# Substitutions in a nanobody designed against a DUF1798 protein

Target, the DUF1798 domain-containing protein of Peribacillus deserti: MENRRNRLIQSTEELLELTDQIETIFNQVKEDKQERDFFEEVRPFAEAAKTLTDQWMELALEYVREENPKHIYKEQIEQAGELISTCSVQAFFPSTSLKRFKNQLQSIRYTLQAILLHIKDR

Starting nanobody, numbered sequentially along the chain: QVQLQESGGGLVQAGGSLRLSCAKSGRKSKLFTTGWFRQAPGKEREFVAAILGRIGYTNYADSVKGRFTILRDKGMNTAYLQMNSLEPEDTAVYYCAASNGVYWTPNTEAFWGQGTQVTVSS

Here is the predicted structure of the unmutated complex.
């Protein structure tokens, strides 16, 4: 029980750092407007991000199922995972909408931070 | 302030191996990328290898692919460059660098070590 909570905390913090990295990629790509090679750069990054996200989702969904935290739902976890996967690819394209992308990151961070707050409050 | 210290340089015969180390200390907030550059006498400094973020995605110059491997310890405080099948053309001062960006652009802040000499004799 305690070990599973600690793994979820660590994994959630790792996804927050990944989200920051995704945002940094987006900002730099938007600034220089250079296309990146999909198979040599974009796909390997997205696959690595998906691996971290899938590990997190397993822990987070188990937490919701077993501990039934107030105001944290399965659908939020699943949406955050989907948004991370989408953003991890979109960040590499200069044509990605600034407003839409920032809103997606904000949604991801909200969910991740809500989990950390709930775990630490217990 | 970030401080970078290289070590592990020296004299080696062609075909040999060396492992360089880069220790990071001081304030390290949001330094996503660690990399290695080198500068041979009379030449401009060139990119060698980088490892990006917590994911650990790696990137290499074409001239070193298959021979050099960039590695990082679990705590992300030390990066390594394993150099195999060394050639006289690899002779250079090797610099460790850390950056708050993913890409090395004019707008990216980078922190540099003092360099370590690698000399490959025939």
């Amino acid at each position: 029980m305690e070990n599973r909570r600690n793994r979820l905390i660590q994994s959630t913090e790792e996804l927050l750092e990944l989200t920051d990295q995704i945002e940094t990629i987006f900002n730099q790509v938007k600034e220089d407007k250079q296309e990146r090679d999909f198979f040599e750069e974009v796909r390997p990054f997205a696959e690595a991000a998906k691996t971290l996200t899938d590990q997190w989702m397993e822990l987070a969904l188990e937490y919701v199922r077993e501990e039934n935290p107030k105001h944290i739902y399965k659908e939020q976890i699943e949406q955050a995972g989907e948004l991370i996967s989408t953003c991890s690819v979109q960040a590499f394209f200069p044509s990605t909408s600034l407003k839409r992308f920032k809103n997606q990151l904000q949604s991801i961070r909200y969910t991740l931070q809500a989990i950390l707050l709930h775990i630490k409050d217990r | 302030q970030v401080q970078l210290q290289e070590s592990g340089g020296g004299l080696v015969q062609a075909g040999g191996s060396l492992r360089l180390s880069c220790a990071k200390s001081g304030r390290k907030s949001k330094l996503f990328t660690t990399g290695w550059f080198r500068q041979a006498p009379g030449k401009e400094r060139e990119f060698v290898a980088a490892i990006l973020g917590r994911i650990g995605y790696t990137n290499y110059a074409d001239s070193v692919k298959g021979r050099f491997t960039i590695l990082r310890d679990k705590g992300m405080n030390t990066a390594y460059l394993q150099m195999n099948s060394l050639e006289p053309e690899d002779t250079a001062v090797y610099y460790c660098a850390a950056s708050n960006g993913v890409y090395w652009t004019p707008n990216t802040e980078a922190f540099w070590g003092q360099g370590t000499q690698v000399t490959v004799s025939s």

All structures and binding effects described here are computed, and none has been measured.

## 1. G53→T and R54→V

In the binder's CDR2, G53 grazes target Q21, while R54 lies against target E14 and forms a salt bridge with E17. Upon both substitutions, the complex is predicted to form more readily. T53 makes no lasting contact, and V54 meets target E17, L18 and Q21. Nonpolar packing may suit this helix better than the salt bridge, although neither substitution is tested alone. This mutant becomes the parent, the best design so far.

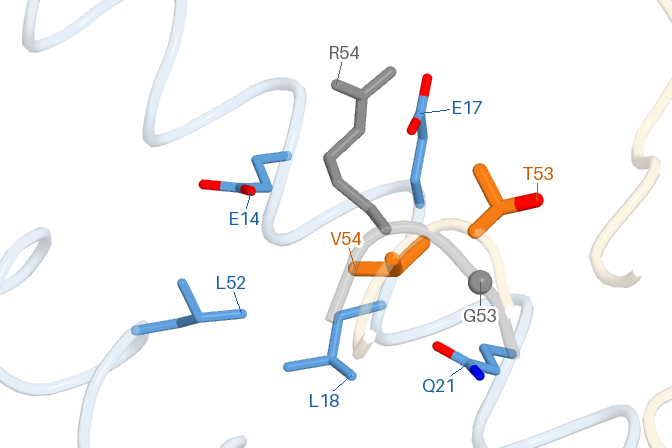
Binder R54→V and G53→T near target E17, L18 and Q21, with old side chains gray, new ones orange and target residues blue. The close-ups each come from a single predicted structure, whose polar contacts are dashed; the text counts only contacts that most of the models share.

## 2. I55→L and Y103→R

Binder I55 contacts target L18, F45, A48 and A49. In CDR3, binder Y103 rests against target Q28, R36 and E41 and hydrogen-bonds to each. The mutant is predicted to be a much weaker binder than the parent, which is retained. No reliable bound structure emerges, and this mutant alone cannot show which substitution is responsible.

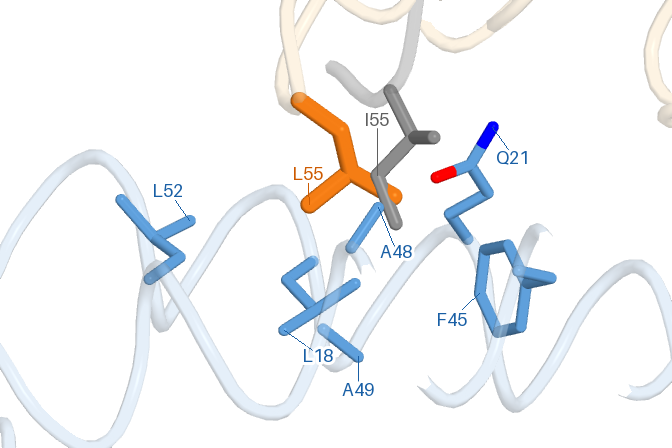
Binder I55→L near target L18, F45, A48 and A49.

## 3. Y103→R

This mutant changes only the binder tyrosine that contacts target Q28, R36 and E41. The substitution is expected to weaken binding greatly, so the parent stays. Again the binder cannot be placed with confidence. Arginine probably lacks the packing of the aromatic ring and may repel target R36. This substitution is enough to account for mutant 2.

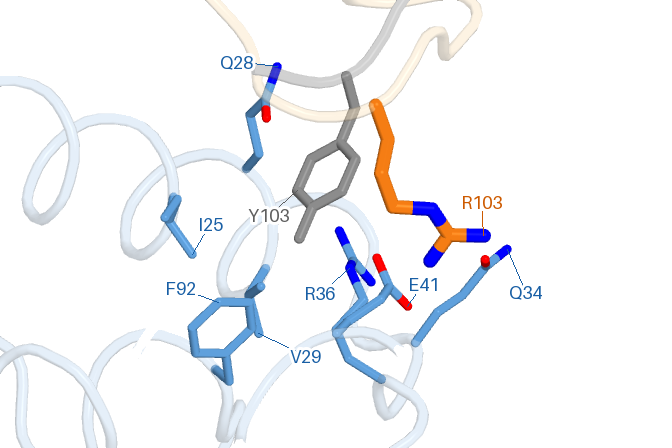
Binder Y103→R near target I25, Q28, R36 and E41.

## 4. V102→S

Binder V102 sits against target T24 and I25, with a backbone hydrogen bond to Q28. Predicted affinity is far lower than the parent's, and the mutant is dropped. Its binding geometry is uncertain. Serine could offer the same backbone bond, so the likely cost is the loss of valine's nonpolar bulk against target I25.

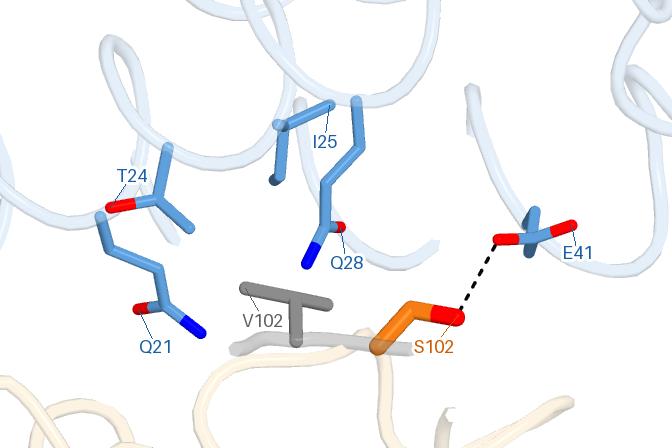
Binder V102→S near target T24, I25 and Q28.

## 5. V54→L

Binder V54 touches target E17, L18 and Q21. With leucine there, the modelled interface becomes stronger, and the mutant is the new parent. L54 keeps these contacts and extends to target E14 and L52, suggesting that the longer side chain fills the site better. The binder's own L52 also gains target F45, while binder K30 loses target D20 and binder I55 loses target L18.

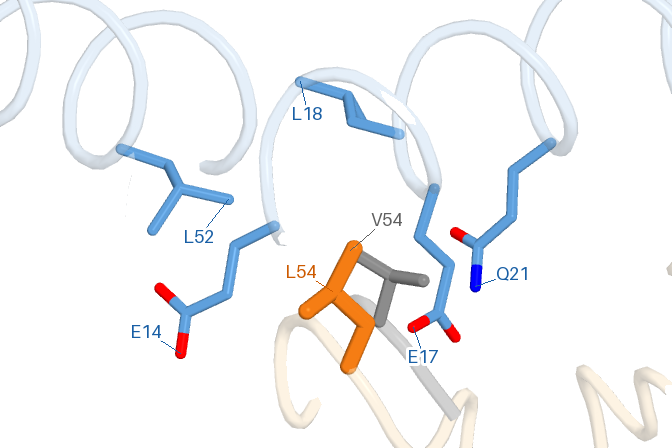
Binder V54→L near target E14, E17, L18, Q21 and L52.

## 6. L54→M and Y103→E

Binder L54 spans target E14, E17, L18, Q21 and L52, while binder Y103 contacts target Q28, R36 and E41. Upon these substitutions, the complex is predicted to form far less readily, and the parent is kept. No dependable complex is obtained. Glutamate removes the ring and brings negative charge near target E41, a plausible cost that cannot be separated from the methionine's.

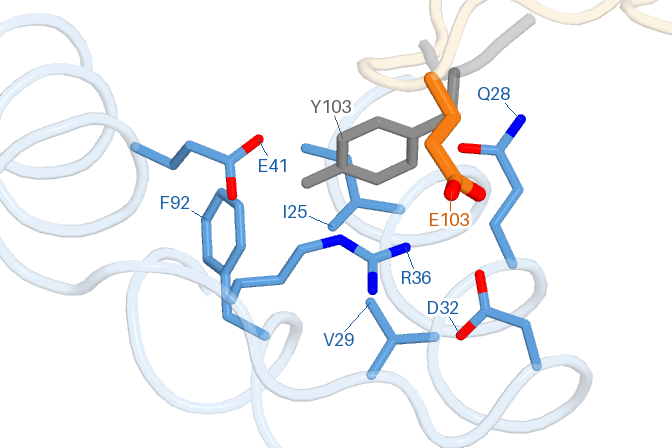
Binder Y103→E near target Q28, R36 and E41.

## 7. F32→L and L54→F

Binder F32, in CDR1, lies on target D20, Q21 and T24, and binder L54 occupies the site around target L18. This mutant is expected to bind much more weakly and is set aside. The prediction settles on no clear arrangement. Phenylalanine may be too bulky at binder position 54, leucine may cover too little at 32, or both.

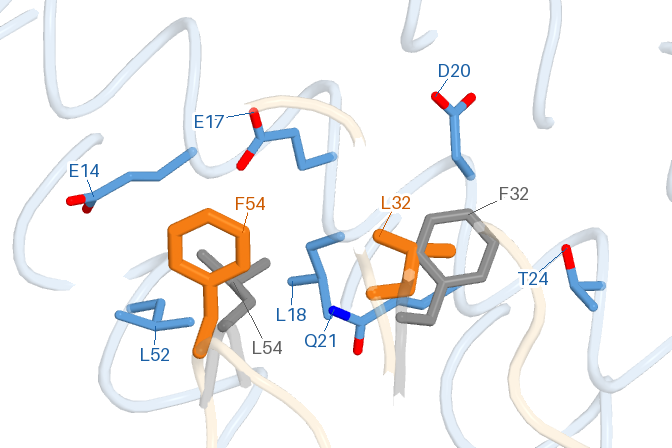
Binder L54→F and F32→L near target E17, L18, D20, Q21 and T24.

## 8. G101→Y

Binder G101, in CDR3, only brushes target T24 and Q28. The substitution is predicted to strengthen binding and is carried forward. Y101 rests on target Q28, probably adding contact surface that glycine cannot supply. Binder Y57 also gains target F45 and moves its hydrogen bond from the backbone of target E40 to that of E41. Binder F32 loses target T24, and binder Y103 loses its hydrogen bond to target E41.

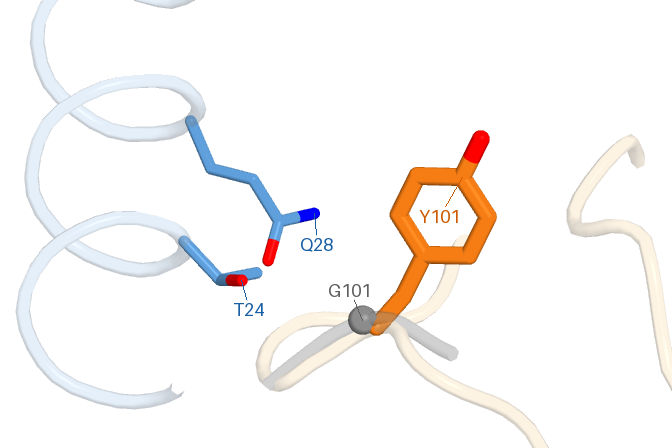
Binder G101→Y near target T24 and Q28.

## 9. F32→Y and Y101→K

In the parent, binder F32 contacts target E17, D20 and Q21, and binder Y101 contacts target Q28. Computed affinity is higher for the mutant, which becomes the parent. Y32 keeps target E17 and Q21, K101 still lies on Q28, and binder Y103 gains target F92. A hydroxyl and a positive charge may suit this polar, acidic surface, but neither shows a new polar bond, and the credit cannot be divided.

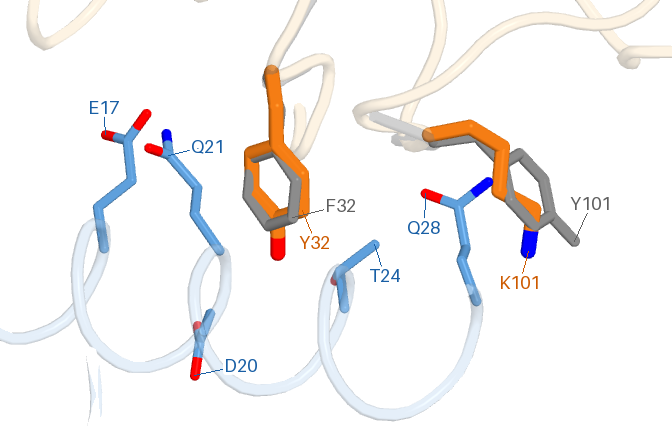
Binder F32→Y and Y101→K near target E17, Q21 and Q28.

## 10. L54→V

Valine returns in place of the binder leucine that reaches target E14, E17, L18, Q21 and L52. The modelled interface becomes much weaker, and the parent stands. V54 retains only target E17 and Q21, and appears too short to fill the site, consistent with mutant 5. Binder Y32 loses target E17, while binder Y103 gives up target F92 and regains packing with Q28 and a hydrogen bond to E41.

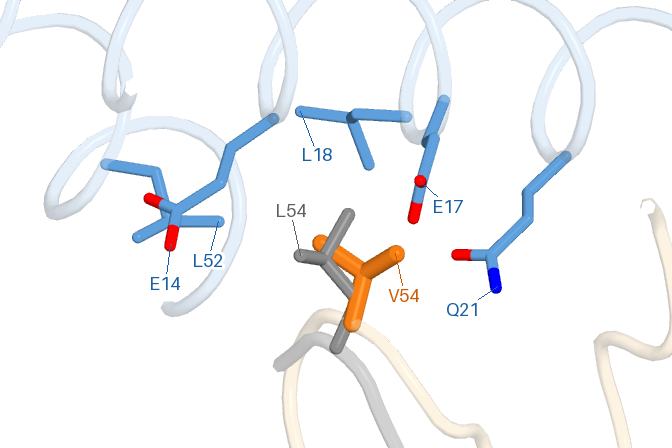
Binder L54→V near target E14, E17, L18, Q21 and L52.

## 11. Y32→I and I55→L

Binder Y32 touches target E17 and Q21, and binder I55 touches target L18, F45 and A48. After both substitutions, the complex is expected to form far less readily, so neither is kept. I32 trades target E17 for T24, L55 adds target A49, and binder Y103 exchanges target F92 for a hydrogen bond to E41. These modest shifts do not explain so large a drop, though the missing ring at binder position 32 may contribute.

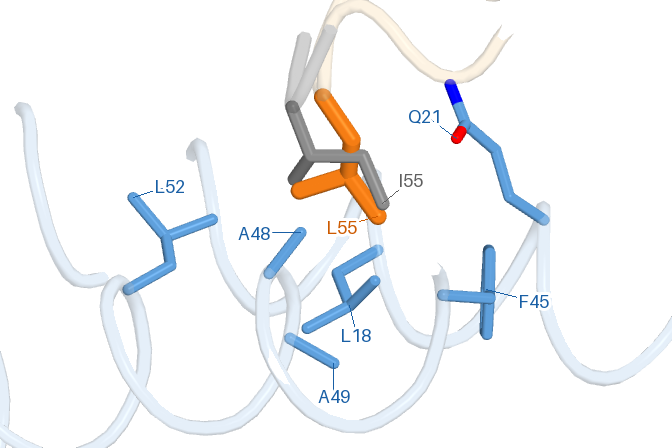
Binder I55→L near target L18, F45, A48 and A49.

## 12. L54→M

Methionine replaces the binder leucine lying between target E14, E17, L18, Q21 and L52. The mutant is predicted to be the weaker binder, though by less than with valine, and the parent remains. M54 keeps these contacts except target Q21, and binder Y103 loses target F92. Methionine seems to supply the reach but not leucine's branched shape.

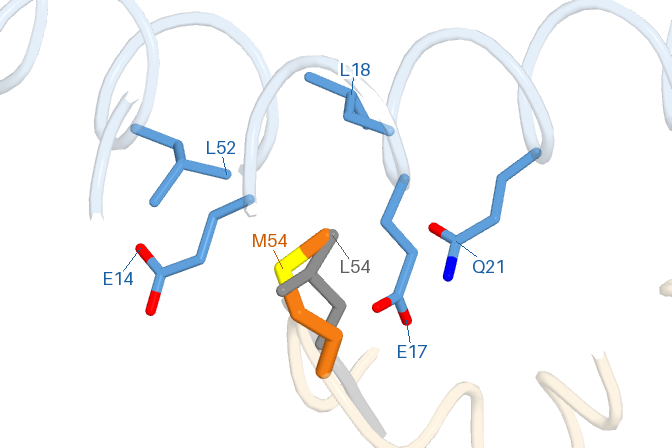
Binder L54→M near target E14, E17, L18, Q21 and L52.

## 13. L54→V and I55→L

These binder neighbors share target L18, with L54 extending toward E14 and I55 toward F45 and A48. The pair of substitutions is expected to weaken binding sharply and is discarded. V54 misses target L18 and L52, while L55 adds target A49 and L52. Binder Y57 loses its hydrogen bond to target E41, and binder Y103 shifts as in mutant 10. The added leucine contacts apparently do not compensate for valine.

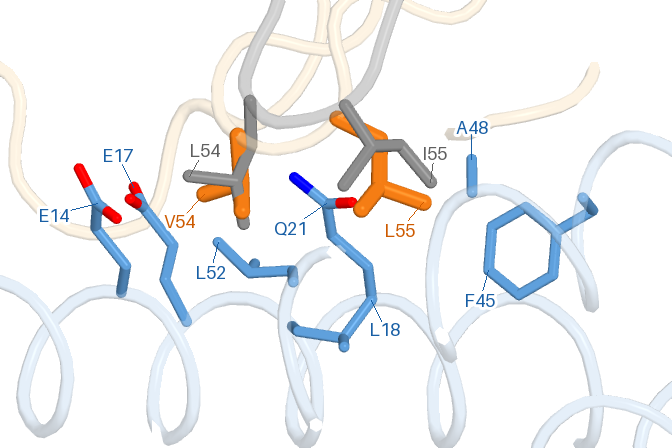
Binder I55→L and L54→V near target L18, F45, A48 and L52.

## 14. L54→V and K101→Y

Binder L54 covers the site around target L18, and binder K101 rests on target Q28. Predicted affinity falls far below that of the parent, which is kept. No trustworthy structure results, even though each new residue appears in an earlier parent. Valine is the likely liability, given mutant 10, but the tyrosine may add to the loss.

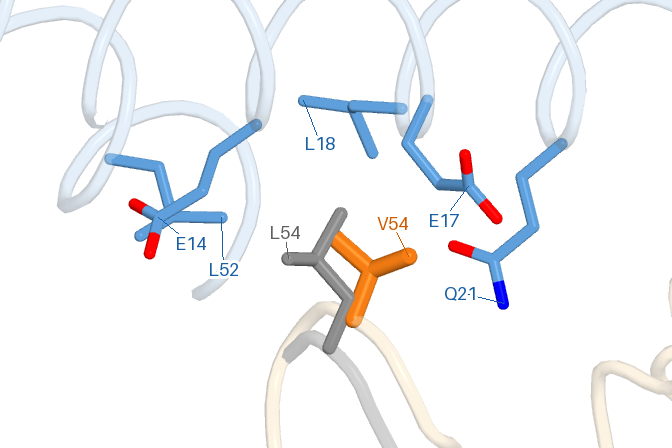
Binder L54→V near target E14, E17, L18, Q21 and L52.

## 15. L52→N and L54→V

The binder's L52 contacts target Q21 and F45, while binder L54 reaches target L18, L52 and their neighbors. With both replaced, the interface is computed to be much weaker, leaving the parent unchanged. The bound position is unresolved. Polar asparagine probably suits target F45 poorly, but valine alone causes a large loss, so the asparagine's effect is unknown.

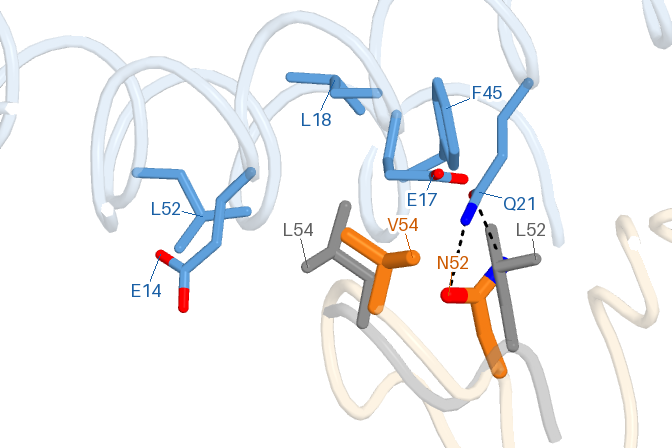
Binder L54→V and L52→N near target L18, Q21, F45 and L52.

## The best design and what the target favors

Mutant 9 is the best design overall. It carries F32→Y, G53→T, R54→L and G101→K, has a confidently modelled interface, and is predicted to bind far better than the starting nanobody.

Final sequence: QVQLQESGGGLVQAGGSLRLSCAKSGRKSKLYTTGWFRQAPGKEREFVAAILTLIGYTNYADSVKGRFTILRDKGMNTAYLQMNSLEPEDTAVYYCAASNKVYWTPNTEAFWGQGTQVTVSS

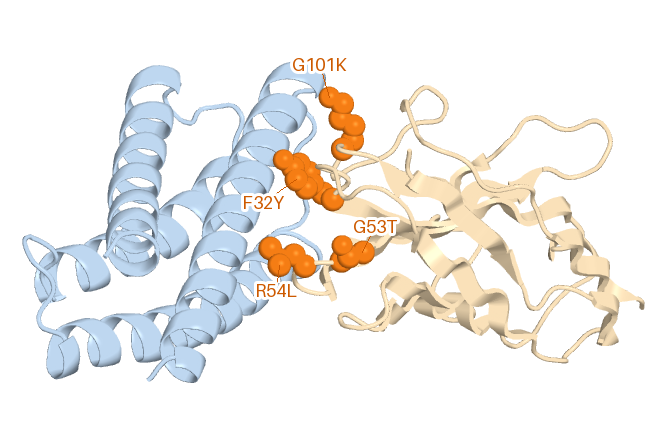
The whole final complex, with the target pale blue, the binder pale orange and side chains that differ from the start shown as orange spheres.

The predictions favor nonpolar side chains of the right shape against the target's helices. Binder position 54 prefers leucine, which reaches target L18 and L52 while still touching E14, E17 and Q21. Binder L52, I55 and Y57 cover target F45, with Y57 also hydrogen-bonding to the backbone of target E41, although none of these is varied alone. Framework K74 of the binder adds a salt bridge with target E14.

In CDR3, the predictions favor valine at binder position 102 against target T24 and I25, and tyrosine at 103 against target I25, R36 and F92. Both form backbone hydrogen bonds with target Q28. Binder position 101 benefits from a side chain that can lie on Q28. An aromatic ring appears preferable at binder position 32, beside target E17 and Q21, but that evidence comes only from paired substitutions.

The clearest binder substitutions to avoid are valine or, less severely, methionine in place of L54, serine at 102 and arginine at 103. Phenylalanine at 54, glutamate at 103, leucine at 55, asparagine at 52, and leucine or isoleucine at 32 occur only in double mutants with poor predicted binding, so their individual costs remain uncertain.